# Nanobody variants against a HigA2-like protein

The target is a HigA2-like helix-turn-helix domain-containing protein from Poribacteria bacterium.

Target sequence: MKKEKKKIKKSSIDAFNDSADSNSDEAFIKTRFAVIIRDVMIERGLEGGKAAETLDINKSEADALLKGKFSDFSLGCLLSLLDRLDIYVEFVVHEIPPGEPPKGLRISTSF

Starting nanobody, numbered sequentially: EVQLVESGGGLVQAGDSLRLSCTASGRISGSDFYAWFRQAPGKEREFVSVIVPSSGVTDYADSVRGRFSISADSAKNTVYLQMNSLKPEDTAVYYCAVNLVEGNDPDLGFRSIKHWGQGTQVTVSS

Every structure and binding outcome described here is computed rather than measured.

## Variant 1

Summary for T58N, G103R, D105S and D107Y: a predicted improvement. In CDR3, Y107 trades the aspartate's salt bridges with target R32 and R106 for packing against target F28 and R32, keeping its backbone bond to target I107. S105 gives up a salt bridge to target R106, while binder D32 gains one to target R32. N58 in CDR2 preserves a backbone bond to target G68, and R103 makes no lasting contact.

Aromatic packing may suit this patch, but no replacement is tested alone. This variant becomes the reference, the best design so far.

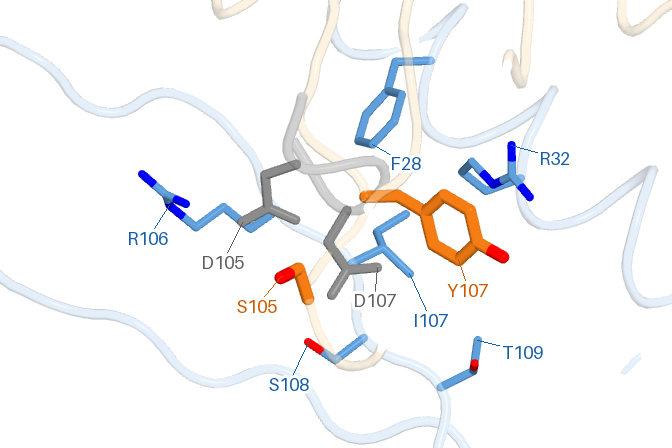
D107Y and D105S near target F28, R32 and R106, with old side chains gray, new ones orange and target residues blue. These views use one predicted model apiece and draw its polar contacts as dashes; the text counts only contacts that most of the models share.

## Variant 2

For the V57S, L108G and R111H variant, predicted binding strength shrinks sharply. The nanobody docks differently. In CDR2, V57 sat against target A34, V35, G68 and F70, whereas serine hydrogen-bonds to the target's K67 backbone. In CDR3, G108 loses leucine's contact with target R106, and H111 loses the salt bridge to target D25. Reduced nonpolar contact is a plausible cause. The reference stands.

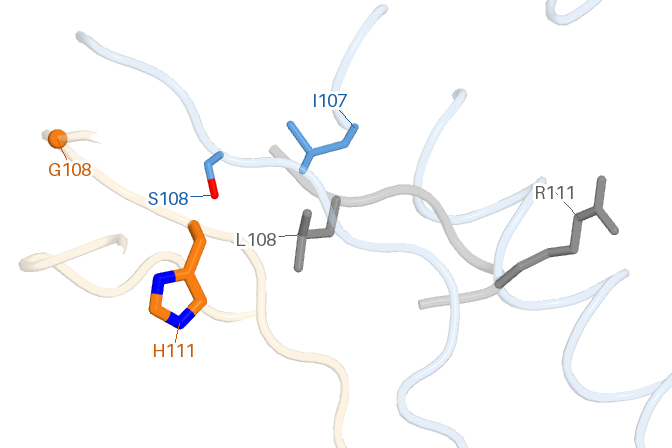
R111H and L108G near target I107 and S108, with the old binder laid onto the new pose.

## Variant 3

Relative to the reference, S55G, V57T, N58L and R111L probably bind far worse. In another altered pose, CDR2 loses its backbone bonds from position 55 to target R38 and from 58 to target G68. T57 resembles valine in shape, but its hydroxyl bonds to target R38 and it leaves target A34, V35 and F70. L111 cannot form the salt bridge to target D25. Nothing is kept.

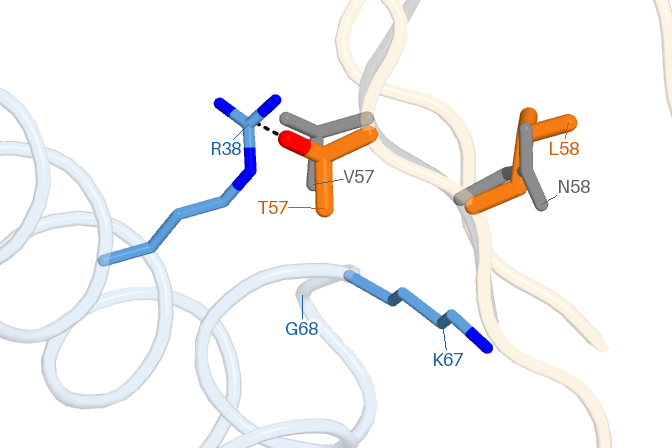
V57T and N58L near target R38, K67 and G68, with the old binder laid onto the new pose.

## Variant 4

Summary for P106T: a neutral change in the prediction. Proline, which rested against target R106, lacks a backbone NH. Threonine has one, and forms a backbone bond with target I107. The pose shifts, bringing CDR1's F33 against target F28, T31 and R32. Meanwhile binder D32 loses its salt bridge, S55 its bond to target R38, and V57 its contact with target A34. Gains and losses seem to cancel, and proline stays.

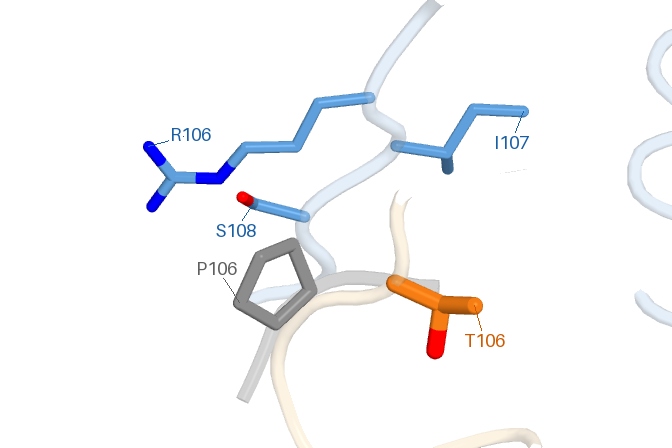
P106T beside target R106, I107 and S108.

## Variant 5

For the D59M variant, predicted binding strength grows. This CDR2 aspartate formed a salt bridge with target K30 and touched target F70 and S71. Methionine lies against K30 and F70 instead, and binder V50 gains contact with target T31. A flexible nonpolar chain likely suits the phenyl ring and lysine's hydrocarbon stem better than a charge that is costly to strip of water. This variant becomes the reference.

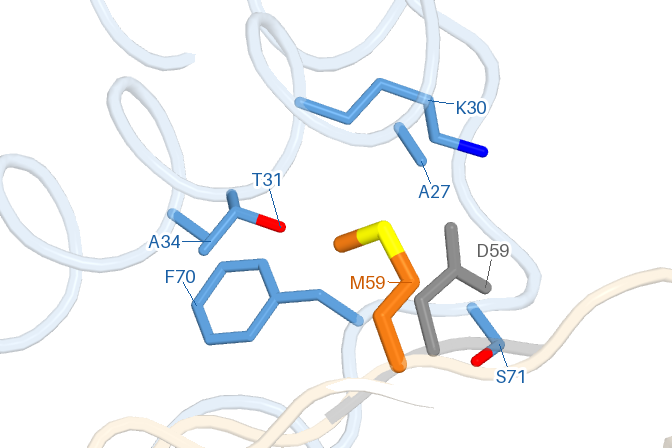
D59M among target K30, T31, F70 and S71.

## Variant 6

Relative to the new reference, P106T probably binds about the same. The pose shifts again, adding the backbone bond to target I107 and the contacts of binder F33. This time the cost is binder D32's salt bridge and Y107's packing against target F28 and R32. The exchange again appears even, and the reference is unchanged.

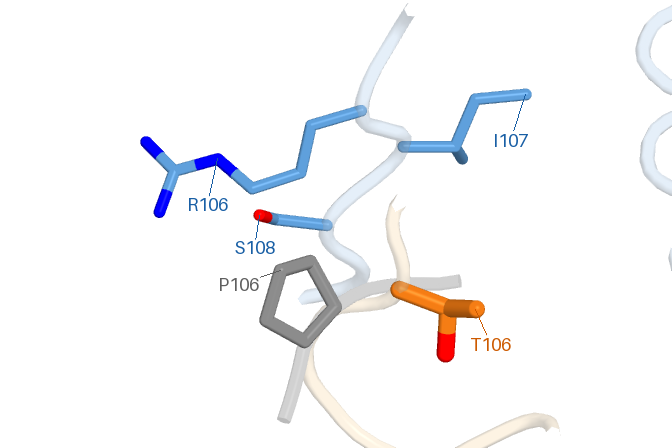
P106T alongside target R106, I107 and S108.

## Variant 7

Summary for N58T, P106T and R111Q: no clear change in predicted binding. T58 keeps the bond to target G68, which uses only backbone atoms. T106 touches target R106 and hydrogen-bonds to target S108. Q111 turns the salt bridge with target D25 into a hydrogen bond, suggesting that the charge is dispensable here. None is adopted.

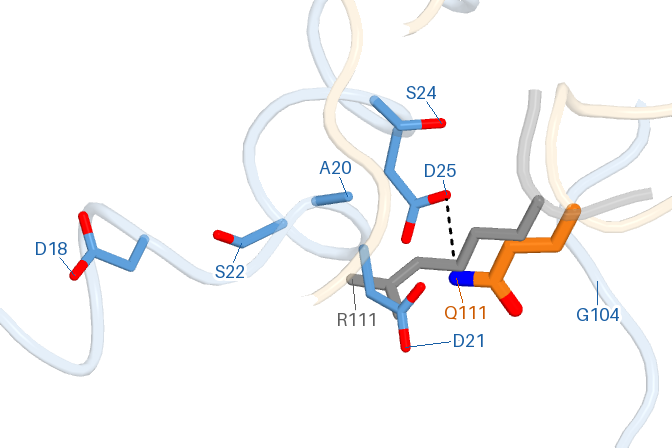
R111Q near target S24 and D25.

## Variant 8

For the N58T, R103G and P106T variant, predicted binding strength rises. T58 retains the bond to target G68, and neither residue at 103 holds the target steadily. T106 bonds to the target's I107 backbone, with the same shift and exchange of contacts as in variant 6.

Since P106T alone was neutral, these contacts do not explain the gain. Glycine might ease the new CDR3 conformation, but its effect is not isolated. All three replacements enter the reference.

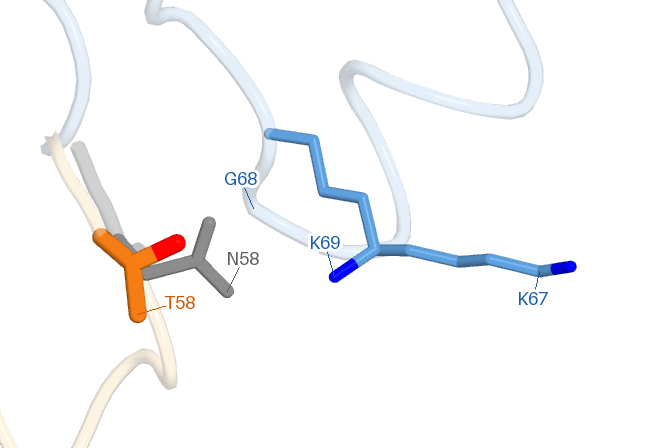
N58T beside target K67, G68 and K69.

## Variant 9

Relative to the reference, S55T, V57W, T58N and G109R probably bind far worse. No reliable docking emerges, so new contacts cannot be read. Tryptophan may be too large for valine's place against target A34, V35 and F70, and arginine may crowd the spot where binder G109 grazed target D25 and F28. The variant is dropped.

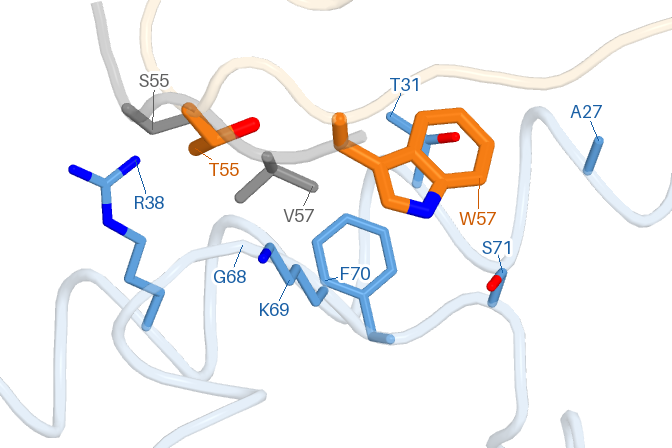
V57W and S55T with target T31, R38, G68 and F70.

## Variant 10

Summary for N104T, S105W, T106L and R111H: a predicted setback. Binder N104 held target T109 through hydrogen bonds and packing, whereas threonine bonds to target S108. W105 spreads across target R106 to S108 but lacks serine's hydrogen bond. L106 keeps the backbone bond to target I107, and H111 leaves target P102 for D21. Added bulk apparently fails to repay the lost polar contacts, and the reference holds.

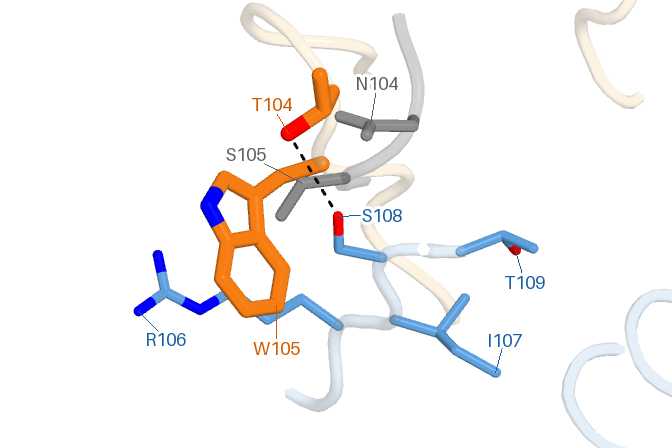
N104T and S105W along target R106 to T109.

## Variant 11

For the S55Q, V57S, N104Q and R111E variant, predicted binding strength falls steeply. The complex has no dependable modelled arrangement. Serine removes valine's nonpolar surface at 57, the glutamines lengthen residues that bonded to target R38 and T109, and E111 reverses a charge. Any of these could contribute, and none is retained.

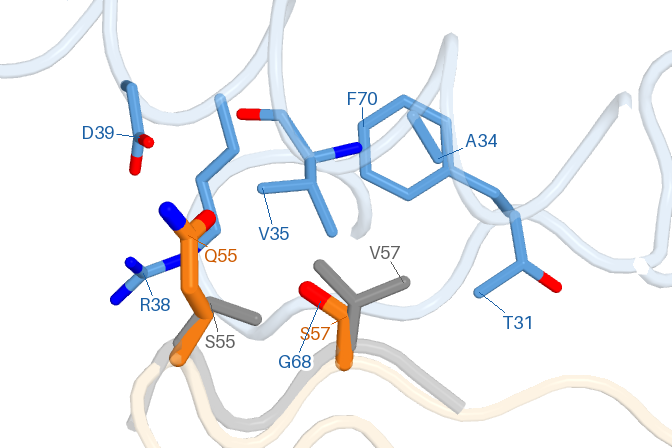
V57S and S55Q near target A34, V35, R38 and F70, with the variant laid onto the earlier design's pose.

## Variant 12

Relative to the reference, T58M, N104Y, F110N and R111F probably bind much worse. M58, Y104 and N110 preserve backbone bonds to target G68, T109 and D25, respectively. Y104 loses asparagine's other contacts with target T109 and touches the target's F111, while the binder's F111 reaches target A15 and F16. With so much preserved, the contacts hardly explain the size of the loss. The reference stays.

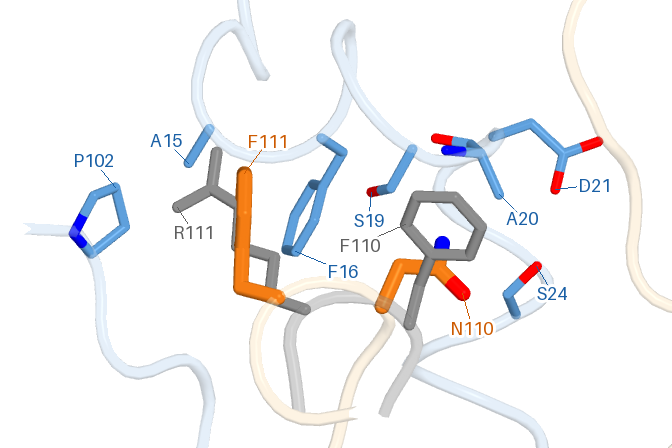
F110N and R111F near target A15, F16, A20 and P102.

## Variant 13

Summary for N99H, N104K, T106K and G109R: a large predicted setback. H99 still meets target F28, but K104, K106 and R109 find no stable partners, and CDR3's backbone bonds to target T109 and I107 disappear. Long, positive side chains may be unwelcome near target R32 and R106. The variant is discarded.

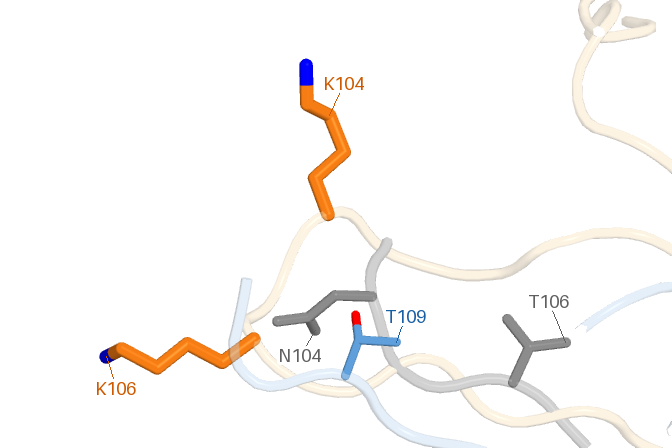
N104K and T106K near target T109, with the old binder laid onto the new pose.

## Variant 14

For the F33L, V57T and M59Q variant, predicted binding strength drops markedly. L33 keeps target T31 but loses F28 and R32. T57 loses target A34, and Q59 leaves target K30 and T31. The framework's bonds from Y60 to target S71 and from R65 to target D72 also break. Smaller or more polar side chains seem to cover the target's helix less well. Nothing carries forward.

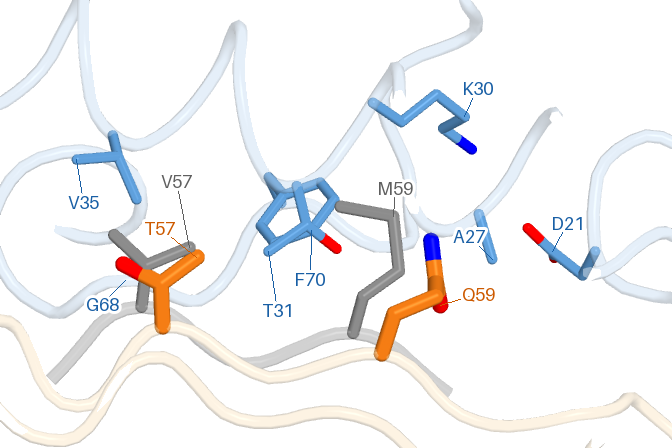
V57T and M59Q near target K30, T31, V35 and F70.

## Variant 15

Relative to the reference, F33D, V57N and S105N probably bind far worse. D33 gains a salt bridge to target R32 but loses target T31, and N57 loses target A34. N105 keeps the hydrogen bond to target S108. Binder F47 and V50 also withdraw from target F28 and T31, so the charge pair seems a poor trade for nonpolar packing. The reference remains.

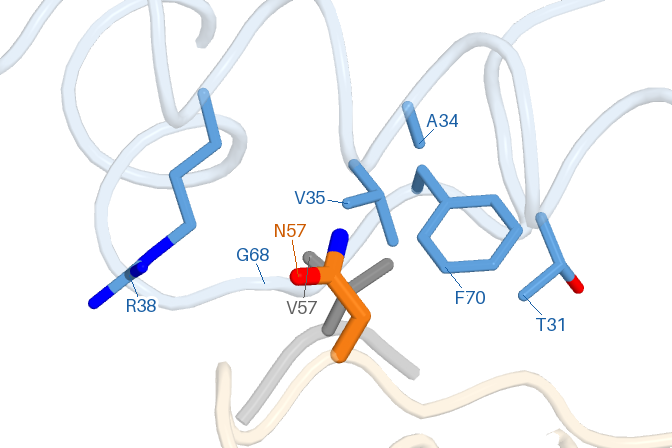
V57N among target A34, V35, G68 and F70.

## Variant 16

Summary for M59D, S105T and T106V: a major predicted setback. D59 only skims the surface that methionine covered and does not recover the salt bridge to target K30. T105 and V106 preserve the bonds to target S108 and I107, but binder F33 loses target F28 and V50 loses target T31. The result agrees with variant 5, although the CDR3 replacements may contribute. The variant is set aside.

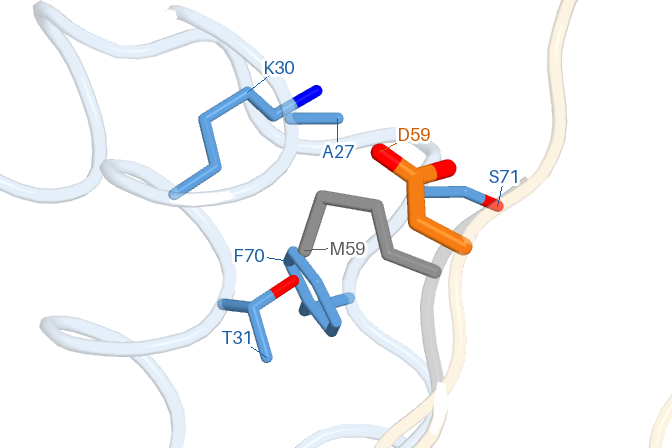
M59D near target K30, T31, F70 and S71.

## What the target favors

The best design is variant 8, which carries D59M, D105S, P106T and D107Y and is predicted to bind far better than the starting nanobody.

Final sequence: EVQLVESGGGLVQAGDSLRLSCTASGRISGSDFYAWFRQAPGKEREFVSVIVPSSGVTMYADSVRGRFSISADSAKNTVYLQMNSLKPEDTAVYYCAVNLVEGNSTYLGFRSIKHWGQGTQVTVSS

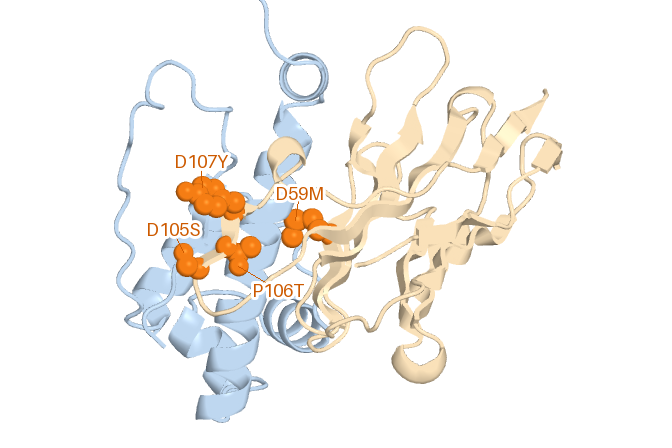
The whole final complex, with the target pale blue, the binder pale orange and side chains that differ from the start as orange spheres.

The predictions favor nonpolar cover for the target's helix around F28, T31, A34 and V35, and for nearby F70. Binder F33, F37, F47, V50, V57, M59 and L108 supply much of it. Methionine over aspartate at 59 is the only isolated gain. Every variant that replaces V57 fares far worse, though always with other changes.

They also favor backbone pairing of CDR3 with target L105, I107 and T109, with compact polar residues at binder 104 to 106 and tyrosine at 107. Binder 58 bonds to target G68 through its backbone and accepts threonine or asparagine, while S55, Y60 and R65 hold target R38, S71 and D72.

The modelled results argue against polar or bulky residues at 57, loss of the aromatic ring at 33, long positive side chains at 104, 106 and 109, and salt bridges bought at the expense of nonpolar packing.